A phenylalanine on a strand of the target, a bacterial GIY-YIG domain-containing protein, offers an aromatic surface in a site otherwise rich in charged and polar side chains. The binder is an antibody Fv.

Target sequence: MVGLVQQQNNYVYIVRCSDQTLYTGWTNHLEKRIEAHNAGKGAKYTKARRPVELVYFETFDNKGDAIKREYQIKQLKRSEKEKLILRKKKI

Starting binder: VH: EVQLVESGGGLVQPGRSLRLSCTASGFSFRLHNMDWVRQAPGKGLEWVAEIKVKINGYHTEYAESVKGRFTISRDDSKSIVYLQMNSLRTEDTALYYCTRVRHIYAGGKDYNPSDVWGKGTTVTVSS VL: DIQMTQSPSSVSASVGDRVTITCRASQSIGLSLNWYQQKPGKAPKLLIYKASTLQSGVPSRFSGSGSGTDFTLTISSLQPEDFASYFCQQTYSDRYTFGGGTKVEME

Folding the sequences together gives this model.
């Protein structure tokens, strides 16, 4: 089915939590995932730090690349994550 | 069902203005850059403009042929993208398509295919 | 702006033929090349992105190759539904550009 590409989008994202910390995740359904975080149905880390705001995402055409990228972003220092966020805003 | 529906086309005289609208449904509109692409009768495709998502500052780009005359904008709350076309010329006569861009990250680079197209709305600029 | 030169402008072919369409960029665009199919009276449809990656749902008889300045779309065995116009597009620069198109017609 031609439309299945939309159902198979792979997102790696960063949210900014209420305490200004950053949380990195992976999902096939980014808007629903952000809603889940804010409804307290996402992750333990974000539940305690609601509301969260989406500040960065990347889209991948396969799951394996998204998972690798999520891992890479999770290993970045806070300052490096902030550089990603800032560069995305300026472009 | 993913859908893009353009409207606002018509017959206008040179020098006049039109505003095109594109209503999006069935996908996360806020996560997609949006483009306008046009096709003159019997001719090929010409990219017109792009507007980026909010986290990219809603940045816009235009083809040289329309820069200064056309303005692309979006309303994320309504899932609508617009094209304001001022100072229209006969060479602007075309079928105007709204497109969704699938921003693909791979190997440290971004790729930007238009993976969904509307049916288009016709603009005719004639005396 | 980056110019995209597409050839041939048209080709007459029969069902079962191998059809090759080329696209040349005026400067290197890496892999930032897309291919679209447009049937008469219809909107374009994405076939290939990143020069060689098939869009989901596109038949495997379509393939793309190339990098830098020279790109090729190949239809390995033309089917009746493949009679259409084909367009390449670069998205390397901030201002995207299309090739002039290739019309594949029934012989």
């Amino acid at each position: 089915m031609v439309g299945l590409v939309q159902q198979q989008n792979n997102y790696v994202y960063i949210v900014r939590c209420s305490d200004q910390t950053l949380y990195t995740g992976w999902t096939n359904h980014l808007e629903k995932r952000i809603e889940a975080h804010n409804a307290g149905k996402g992750a333990k880390y974000t539940k305690a730090r609601r509301p969260v705001e989406l500040v960065y995402f990347e889209t991948f055409d396969n799951k394996g690349d998204a998972i690798k990228r999520e891992y890479q972003i999770k290993q970045l220092k806070r300052s490096e994550k902030e550089k990603l966020i800032l560069r995305k805003k300026k472009i | 069902e993913v859908q893009l529906v353009e409207s606002g086309g018509g017959l206008v005289q040179p020098g006049r203005s039109l505003r095109l609208s594109c209503t999006a449904s069935g996908f996360s509109f806020r996560l997609h850059n949006m483009d306008w692409v046009r096709q003159a009768p019997g001719k090929g495709l010409e990219w017109v403009a792009e507007i980026k998502v909010k986290i990219n500052g809603y940045h816009t780009e235009y083809a040289e042929s329309v820069k200064g005359r056309f303005t692309i904008s979006r309303d994320d709350s309504k899932s609508i993208v617009y094209l304001q076309m001022n100072s229209l010329r006969t060479e602007d006569t075309a079928l105007y398509y709204c497109t969704r861009v699938r921003h693909i990250y791979a190997g440290g680079k971004d790729y930007n295919p238009s993976d969904v197209w509307g049916k288009g709305t016709t603009v005719t600029v004639s005396s | 702006d980056i110019q995209m030169t597409q050839s041939p402008s048209s080709v007459s072919a029969s069902v079962g033929d191998r059809v090759t369409i080329t696209c040349r960029a005026s400067q290197s665009i890496g892999l930032s090349l897309n291919w679209y199919q447009q049937k008469p009276g219809k909107a374009p449809k994405l076939l290939i992105y990143k020069a060689s990656t098939l869009q989901s749902g596109v038949p495997s008889r379509f393939s793309g190759s190339g990098s830098g300045t020279d790109f090729t779309l190949t239809i390995s065995s033309l089917q009746p539904e493949d009679f259409a116009s084909y367009f390449c597009q670069q998205t390397y620069s901030d201002r995207y550009t299309f090739g002039g198109g290739t019309k594949v017609e029934m012989e």

Every structure and outcome here is computed, and none has been confirmed by experiment. Numbering is sequential along each chain, not an antibody scheme, and that phenylalanine is target F57. Binder residues are marked VH or VL. Each design is made from, and compared with, the baseline, meaning the best design so far.

## Design 1: VL 56

Problem: Determine whether predicted binding rises after VL S56->N. This serine in CDR-L2 only grazes target V5.

Solution: No, it stays about flat, and the baseline stands. The asparagine rests against target Q7, so it probably just trades one minor contact near the target's N-terminus for another.

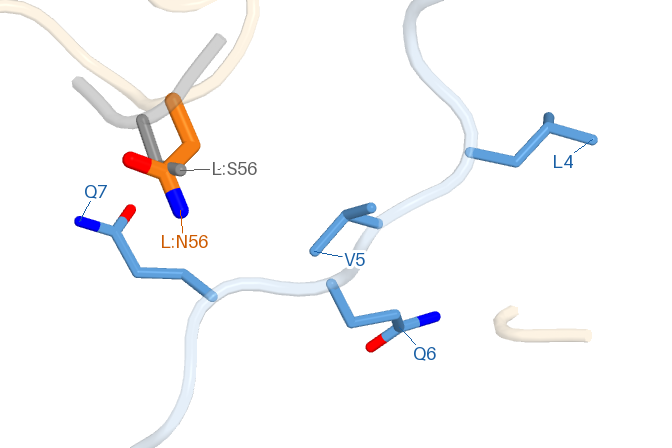
VL S56->N is shown with the old side chain in gray, the new one in orange and target L4, V5, Q6 and Q7 in blue. Only one of the repeated predictions is pictured each time, with dashes for its possible hydrogen bonds; only those that persist from model to model count as bonds in the text.

## Design 2: VH 31

Problem: After VH L31->Y, does predicted binding go down? The CDR-H1 leucine nestles among target Y11, L30, E31 and F57.

Solution: Yes, it goes down, so leucine stays. Tyrosine reaches target L54 and keeps the other partners except Y11. This largely hydrophobic patch seems to suit a compact, branched side chain better than a broad ring.

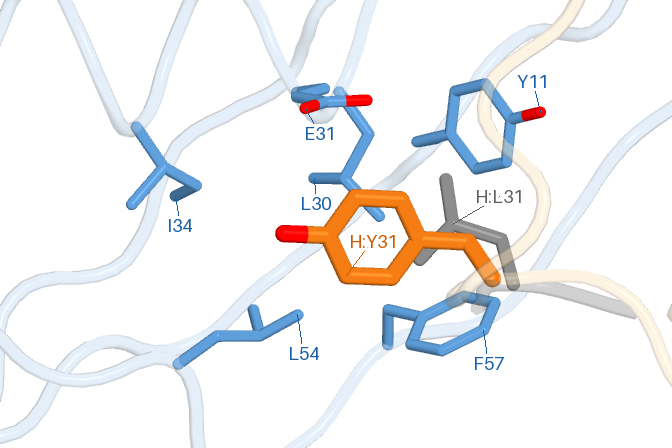
VH L31->Y is shown among target Y11, L30, E31, I34, L54 and F57.

## Design 3: VH 115 and VL 49

Problem: Is VH D115->Q / VL Y49->N worth making? The CDR-H3 aspartate has no steady target contact, while the framework tyrosine lies against target D61 and hydrogen-bonds to it.

Solution: Probably not. Binding is predicted to fall, and the pair is dropped. VH Q115 hydrogen-bonds to target Q7, but VL N49 finds no lasting partner. Target D61 also loses VH I104 and its salt bridge with VL K50, though it gains a bridge with VH R102. Thinner contact around target D61 may be the cause, but the two mutations cannot be judged separately.

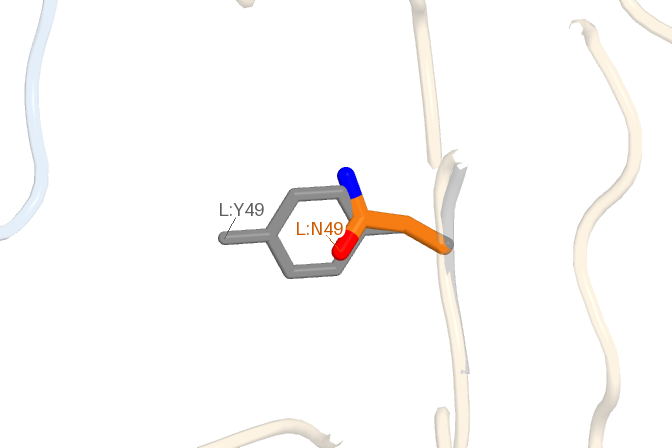
VL Y49->N is shown with the old binder laid onto the new pose and no target residue near enough to draw.

## Design 4: VH 56 and VL 30

Problem: What consequence does VH N56->P / VL G30->K have for binding? The CDR-H2 asparagine leans on target K88 and hydrogen-bonds to its backbone. The CDR-L1 glycine makes no regular contact.

Solution: Little or none is predicted, and neither mutation is kept. Proline, which cannot donate a hydrogen bond, only brushes target I85 and R87, and the lysine stays unengaged. The pose shifts: VH I55 leaves target Y56 and F57 for L54, and VH R30 forms a salt bridge with target E31. These gains and losses may cancel.

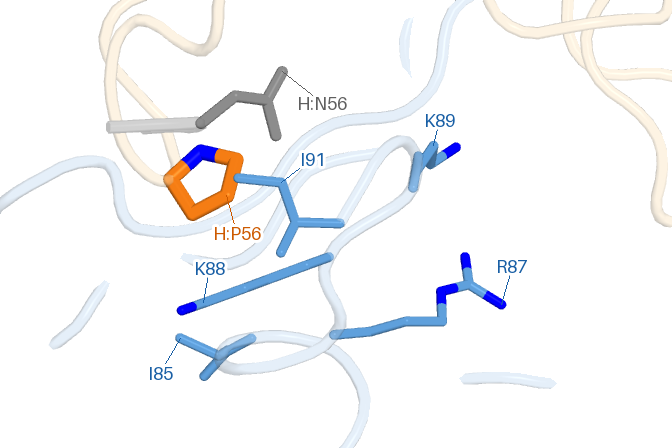
VH N56->P appears beside target I85, R87, K88, K89 and I91.

## Design 5: VH 59 and VL 49

Problem: What would you expect from VH H59->F / VL Y49->K? The CDR-H2 histidine sits against target I91, and the tyrosine touches and hydrogen-bonds to target D61.

Solution: Expect roughly unchanged binding, which leaves the baseline in place. The phenylalanine lies along target K90. VL K49 and VH R102 form salt bridges with target D61, which loses VL K50 and VH I104, and VH N56 loses its hydrogen bond. Unlike asparagine, lysine at VL 49 still engages the target's aspartate, which may be why it is tolerated.

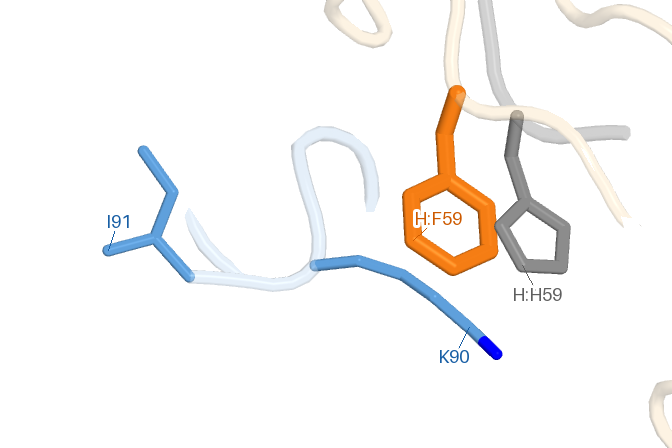
VH H59->F is drawn with target K90 and I91.

## Design 6: VH 56

Problem: Should I prioritize VH N56->S, replacing the asparagine that rests on target K88 and bonds to its backbone?

Solution: There is no particular reason to, as predicted binding is about the same, and asparagine stays. Serine keeps the hydrogen bond without the packing, suggesting that the extra bulk of asparagine adds little.

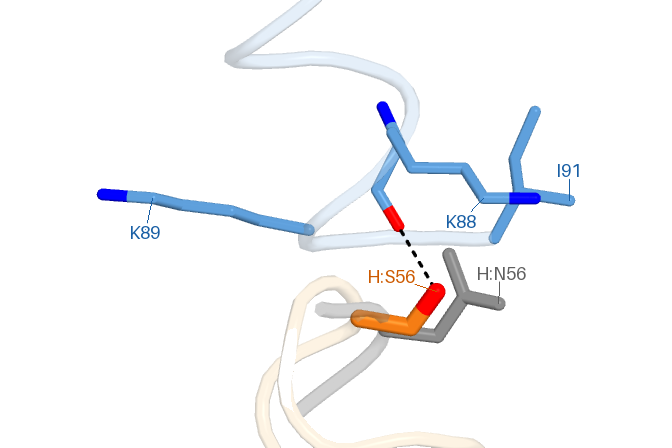
VH N56->S is shown near target K88, K89 and I91.

## Design 7: VH 32

Problem: Determine whether predicted binding rises after VH H32->Y. The CDR-H1 histidine only just reaches target N9.

Solution: Yes, it rises, and this design becomes the baseline. Tyrosine hydrogen-bonds to target N9. The longer side chain may fit beside this target loop better than histidine does, although the bond itself need not be the cause.

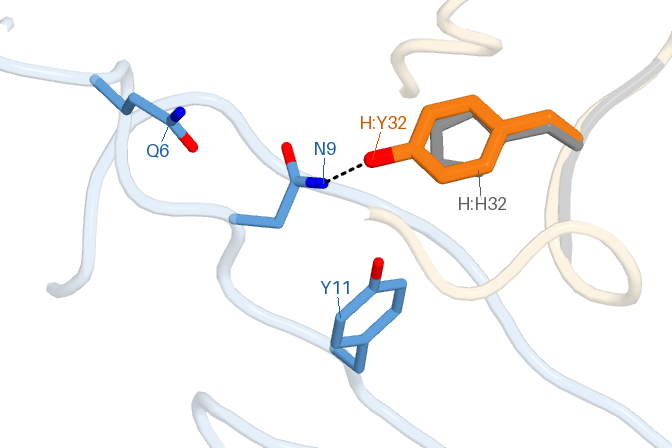
VH H32->Y appears with target Q6, N9 and Y11.

## Design 8: VH 31

Problem: May I ask whether predicted binding goes down after VH L31->F? The leucine touches target Y11, L30, E31 and F57.

Solution: Yes, it goes down, and leucine is retained. Like tyrosine, phenylalanine exchanges target Y11 for L54. Packing is also lost between VH S28 and target E31, and between VH I55 and target K88. Since both rings do worse, the likely trouble is their size or shape rather than the tyrosine hydroxyl.

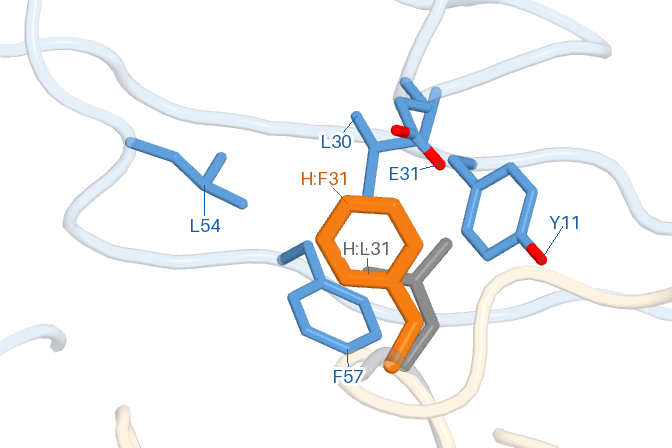
VH L31->F is drawn among target Y11, L30, E31, L54 and F57.

## Design 9: VH 53 and VH 104

Problem: I am thinking about VH V53->L / VH I104->E. The CDR-H2 valine presses on target F57, and the CDR-H3 isoleucine on target D61. Is it worth it?

Solution: Probably not. Binding is predicted to fall steeply, and the pair is discarded. Leucine still touches target F57, while glutamate meets target F60 and brings its negative charge close to D61. VH H103 and VH D110 gain polar contacts, but VH I55, VH N56 and VH H59 lose packing. Repulsion between the two acids is a plausible cause, though the larger leucine may share the blame.

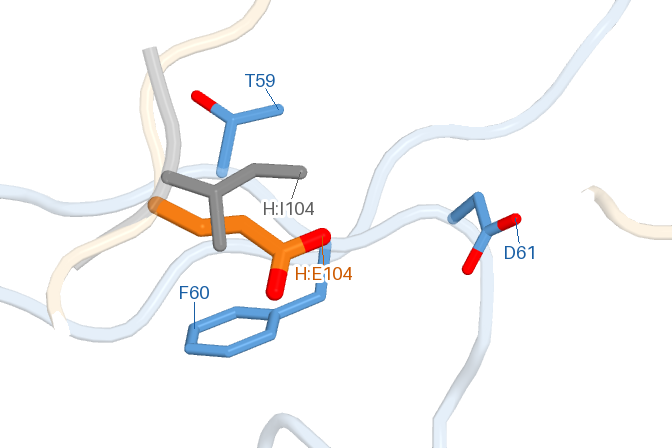
VH I104->E is shown near target T59, F60 and D61, with the old binder laid onto the new pose.

## Design 10: VH 52 and VH 56

Problem: What does VH K52->D / VH N56->P do to binding? In CDR-H2, the lysine lies against target I91, and the asparagine holds target K88 through packing and a bond to its backbone.

Solution: Predicted binding becomes weaker, so the baseline is unchanged. Aspartate merely skims target K89, and proline target I85 and R87. VH I55 comes off target Y56 and F57, while hydrogen bonds form elsewhere to target Q7 and Q8. Proline is tolerated in design 4, which casts suspicion on the aspartate or the combination, but that design has a different baseline and second mutation.

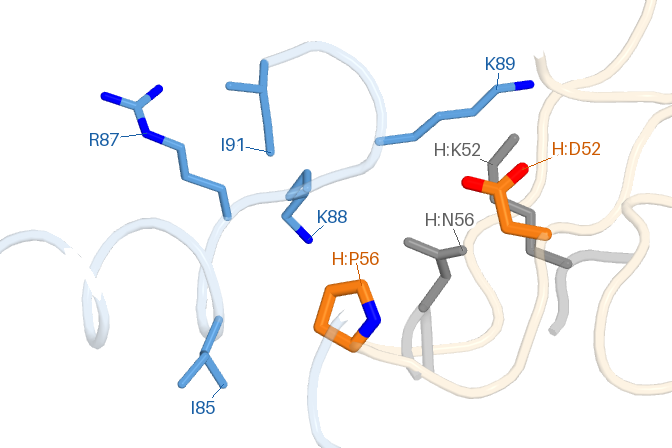
VH K52->D / VH N56->P appears with target I85, R87, K88, K89 and I91.

## Design 11: VH 55 and VH 56

Problem: What would you expect if VH I55->V / VH N56->E were applied? The CDR-H2 isoleucine spans target V55, Y56, F57 and K88, and the asparagine touches that same lysine and bonds to its backbone.

Solution: Expect stronger binding, probably, and both mutations join the baseline. The valine settles on the target strand at L54, V55 and F57. The glutamate lies against target K88 and forms a salt bridge with it, while VH K52 loses target I91. Charge pairing and a neater fit on the strand could both help, and neither mutation is tested alone.

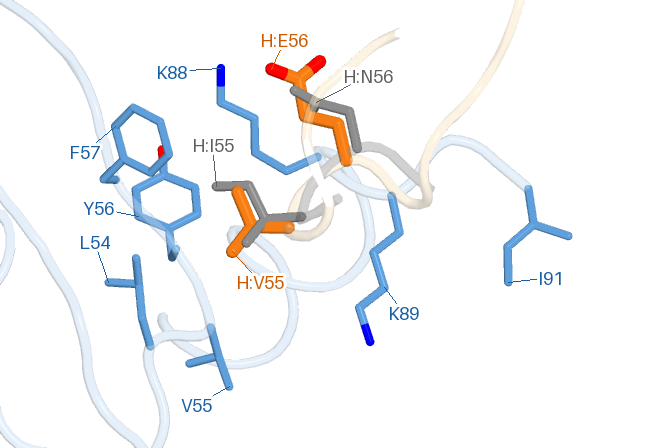
VH I55->V / VH N56->E is shown with target L54, V55, Y56, F57 and K88.

## Design 12: VH 30 and VH 57

Problem: Does VH R30->Q / VH G57->L deserve priority? The CDR-H1 arginine has only a glancing contact with target E31, as does the CDR-H2 glycine with target K89.

Solution: No, set it aside, because predicted binding falls. Glutamine hydrogen-bonds to target E31, but VH L31 loses its packing there, and the new leucine has no steady partner. Removing a positive charge near an acid could matter, as could replacing a flexible glycine. The contacts do not settle it.

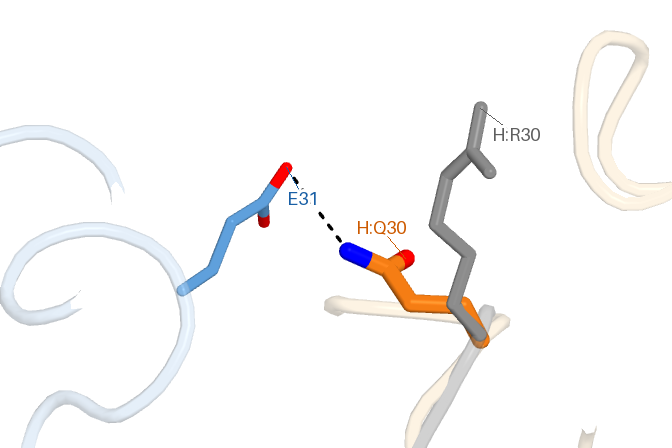
VH R30->Q is drawn beside target E31.

## Design 13: VH 32 and VH 110

Problem: Determine whether predicted binding rises after VH Y32->N / VH D110->G. The tyrosine hydrogen-bonds to target N9, and the CDR-H3 aspartate grazes target K88.

Solution: No, it stays about level, and the baseline keeps both old residues. Neither replacement makes a stable target contact. The contacts do not explain why this costs so little, and it cautions against crediting the gain in design 7 solely to the bond with target N9.

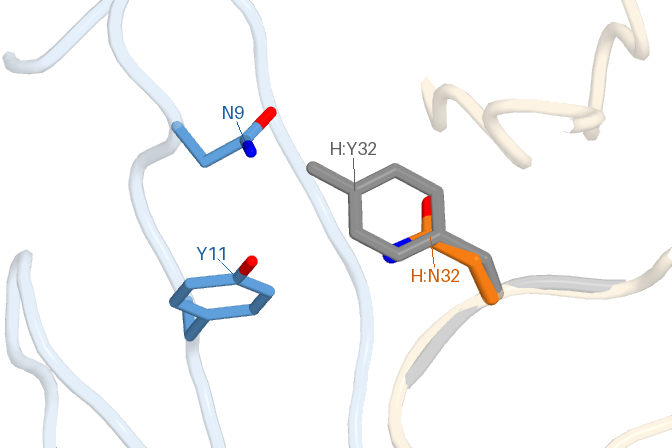
VH Y32->N appears with target N9 and Y11.

## Design 14: VH 103

Problem: After VH H103->S, is binding predicted to go down? This CDR-H3 histidine makes a backbone hydrogen bond with target T59.

Solution: No, the prediction goes up instead, and serine enters the baseline. It hardly touches target T59, and VL Y49 stops packing against target D61. Elsewhere, however, VH Y105 hydrogen-bonds to target R69, VH D115 hydrogen-bonds to target Q7, and VL D94 forms a salt bridge with target K90. The benefit seems indirect, with a smaller side chain perhaps letting the loops settle more favorably.

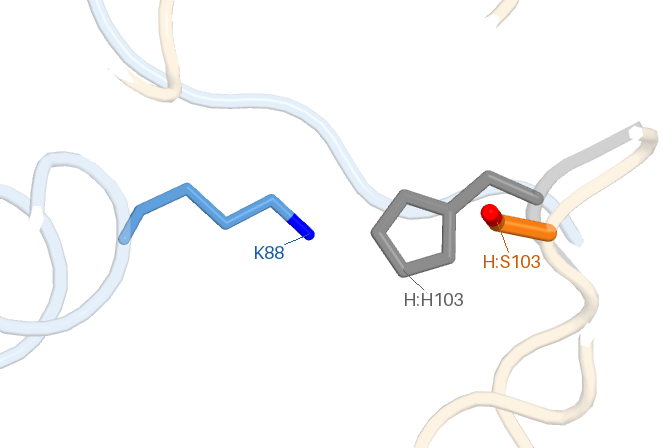
VH H103->S is shown with target K88.

## Design 15: VH 110

Problem: What consequence does VH D110->F have for binding? In the current baseline, this aspartate forms a salt bridge with target K88.

Solution: Essentially none is predicted, so aspartate stays. Phenylalanine lies against target E58 and K88. Target D61 gains a salt bridge with VH R102 and packing from VL Y49, while VH D115 loses its bond to target Q7. The new contacts may simply offset the lost ones.

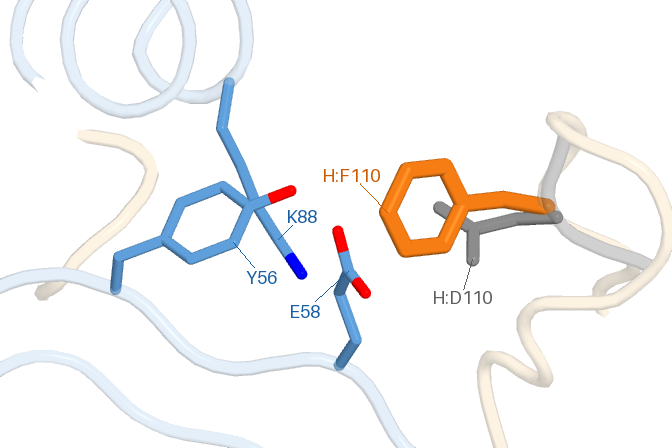
VH D110->F is drawn with target Y56, E58 and K88.

## What this target wants

The best overall is design 14, which carries VH H32->Y / VH I55->V / VH N56->E / VH H103->S. It is predicted to bind far better than the start, and its interface is modelled with confidence.

Final binder: VH: EVQLVESGGGLVQPGRSLRLSCTASGFSFRLYNMDWVRQAPGKGLEWVAEIKVKVEGYHTEYAESVKGRFTISRDDSKSIVYLQMNSLRTEDTALYYCTRVRSIYAGGKDYNPSDVWGKGTTVTVSS VL: DIQMTQSPSSVSASVGDRVTITCRASQSIGLSLNWYQQKPGKAPKLLIYKASTLQSGVPSRFSGSGSGTDFTLTISSLQPEDFASYFCQQTYSDRYTFGGGTKVEME

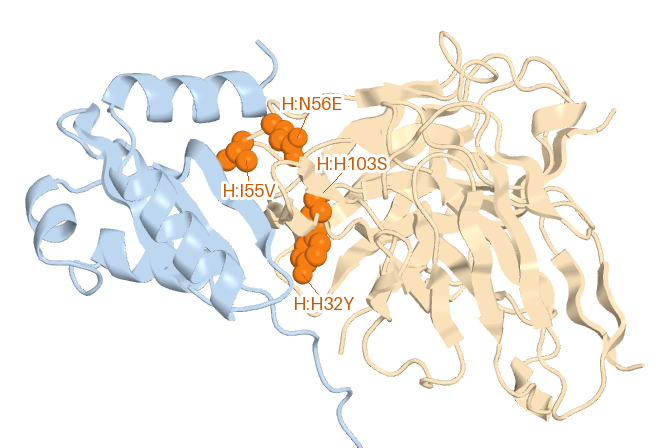
The whole final complex is shown with the target in pale blue, the binder in pale orange and the side chains that differ from the start as orange spheres.

The predictions favor compact aliphatic side chains around target F57: leucine at VH 31 and valines at VH 53 and VH 55. Nearby, VH S28 and VH R30 give target E31 a hydrogen bond and a positive partner. By target N9, which VH R102 also contacts, tyrosine is preferred to histidine at VH 32, though it does not appear essential.

In CDR-H3, they favor a small serine at VH 103 and retain an uncharged isoleucine at VH 104. VH Y105, never varied here, covers target E58, F60 and R69 and pairs its backbone with that of target T59. Target D61 seems to want a hydrogen-bonding or positive partner at VL 49. Target K88 and K90 are met by acids at VH 56, VH 110 and VL 94, although VH 110 tolerates very different side chains.

The predictions argue against aromatic rings at VH 31. With less certainty, because these mutations come in pairs, they also argue against a negative charge beside target D61, a short side chain at VL 49, aspartate at VH 52 with proline at VH 56, and glutamine at VH 30 with leucine at VH 57.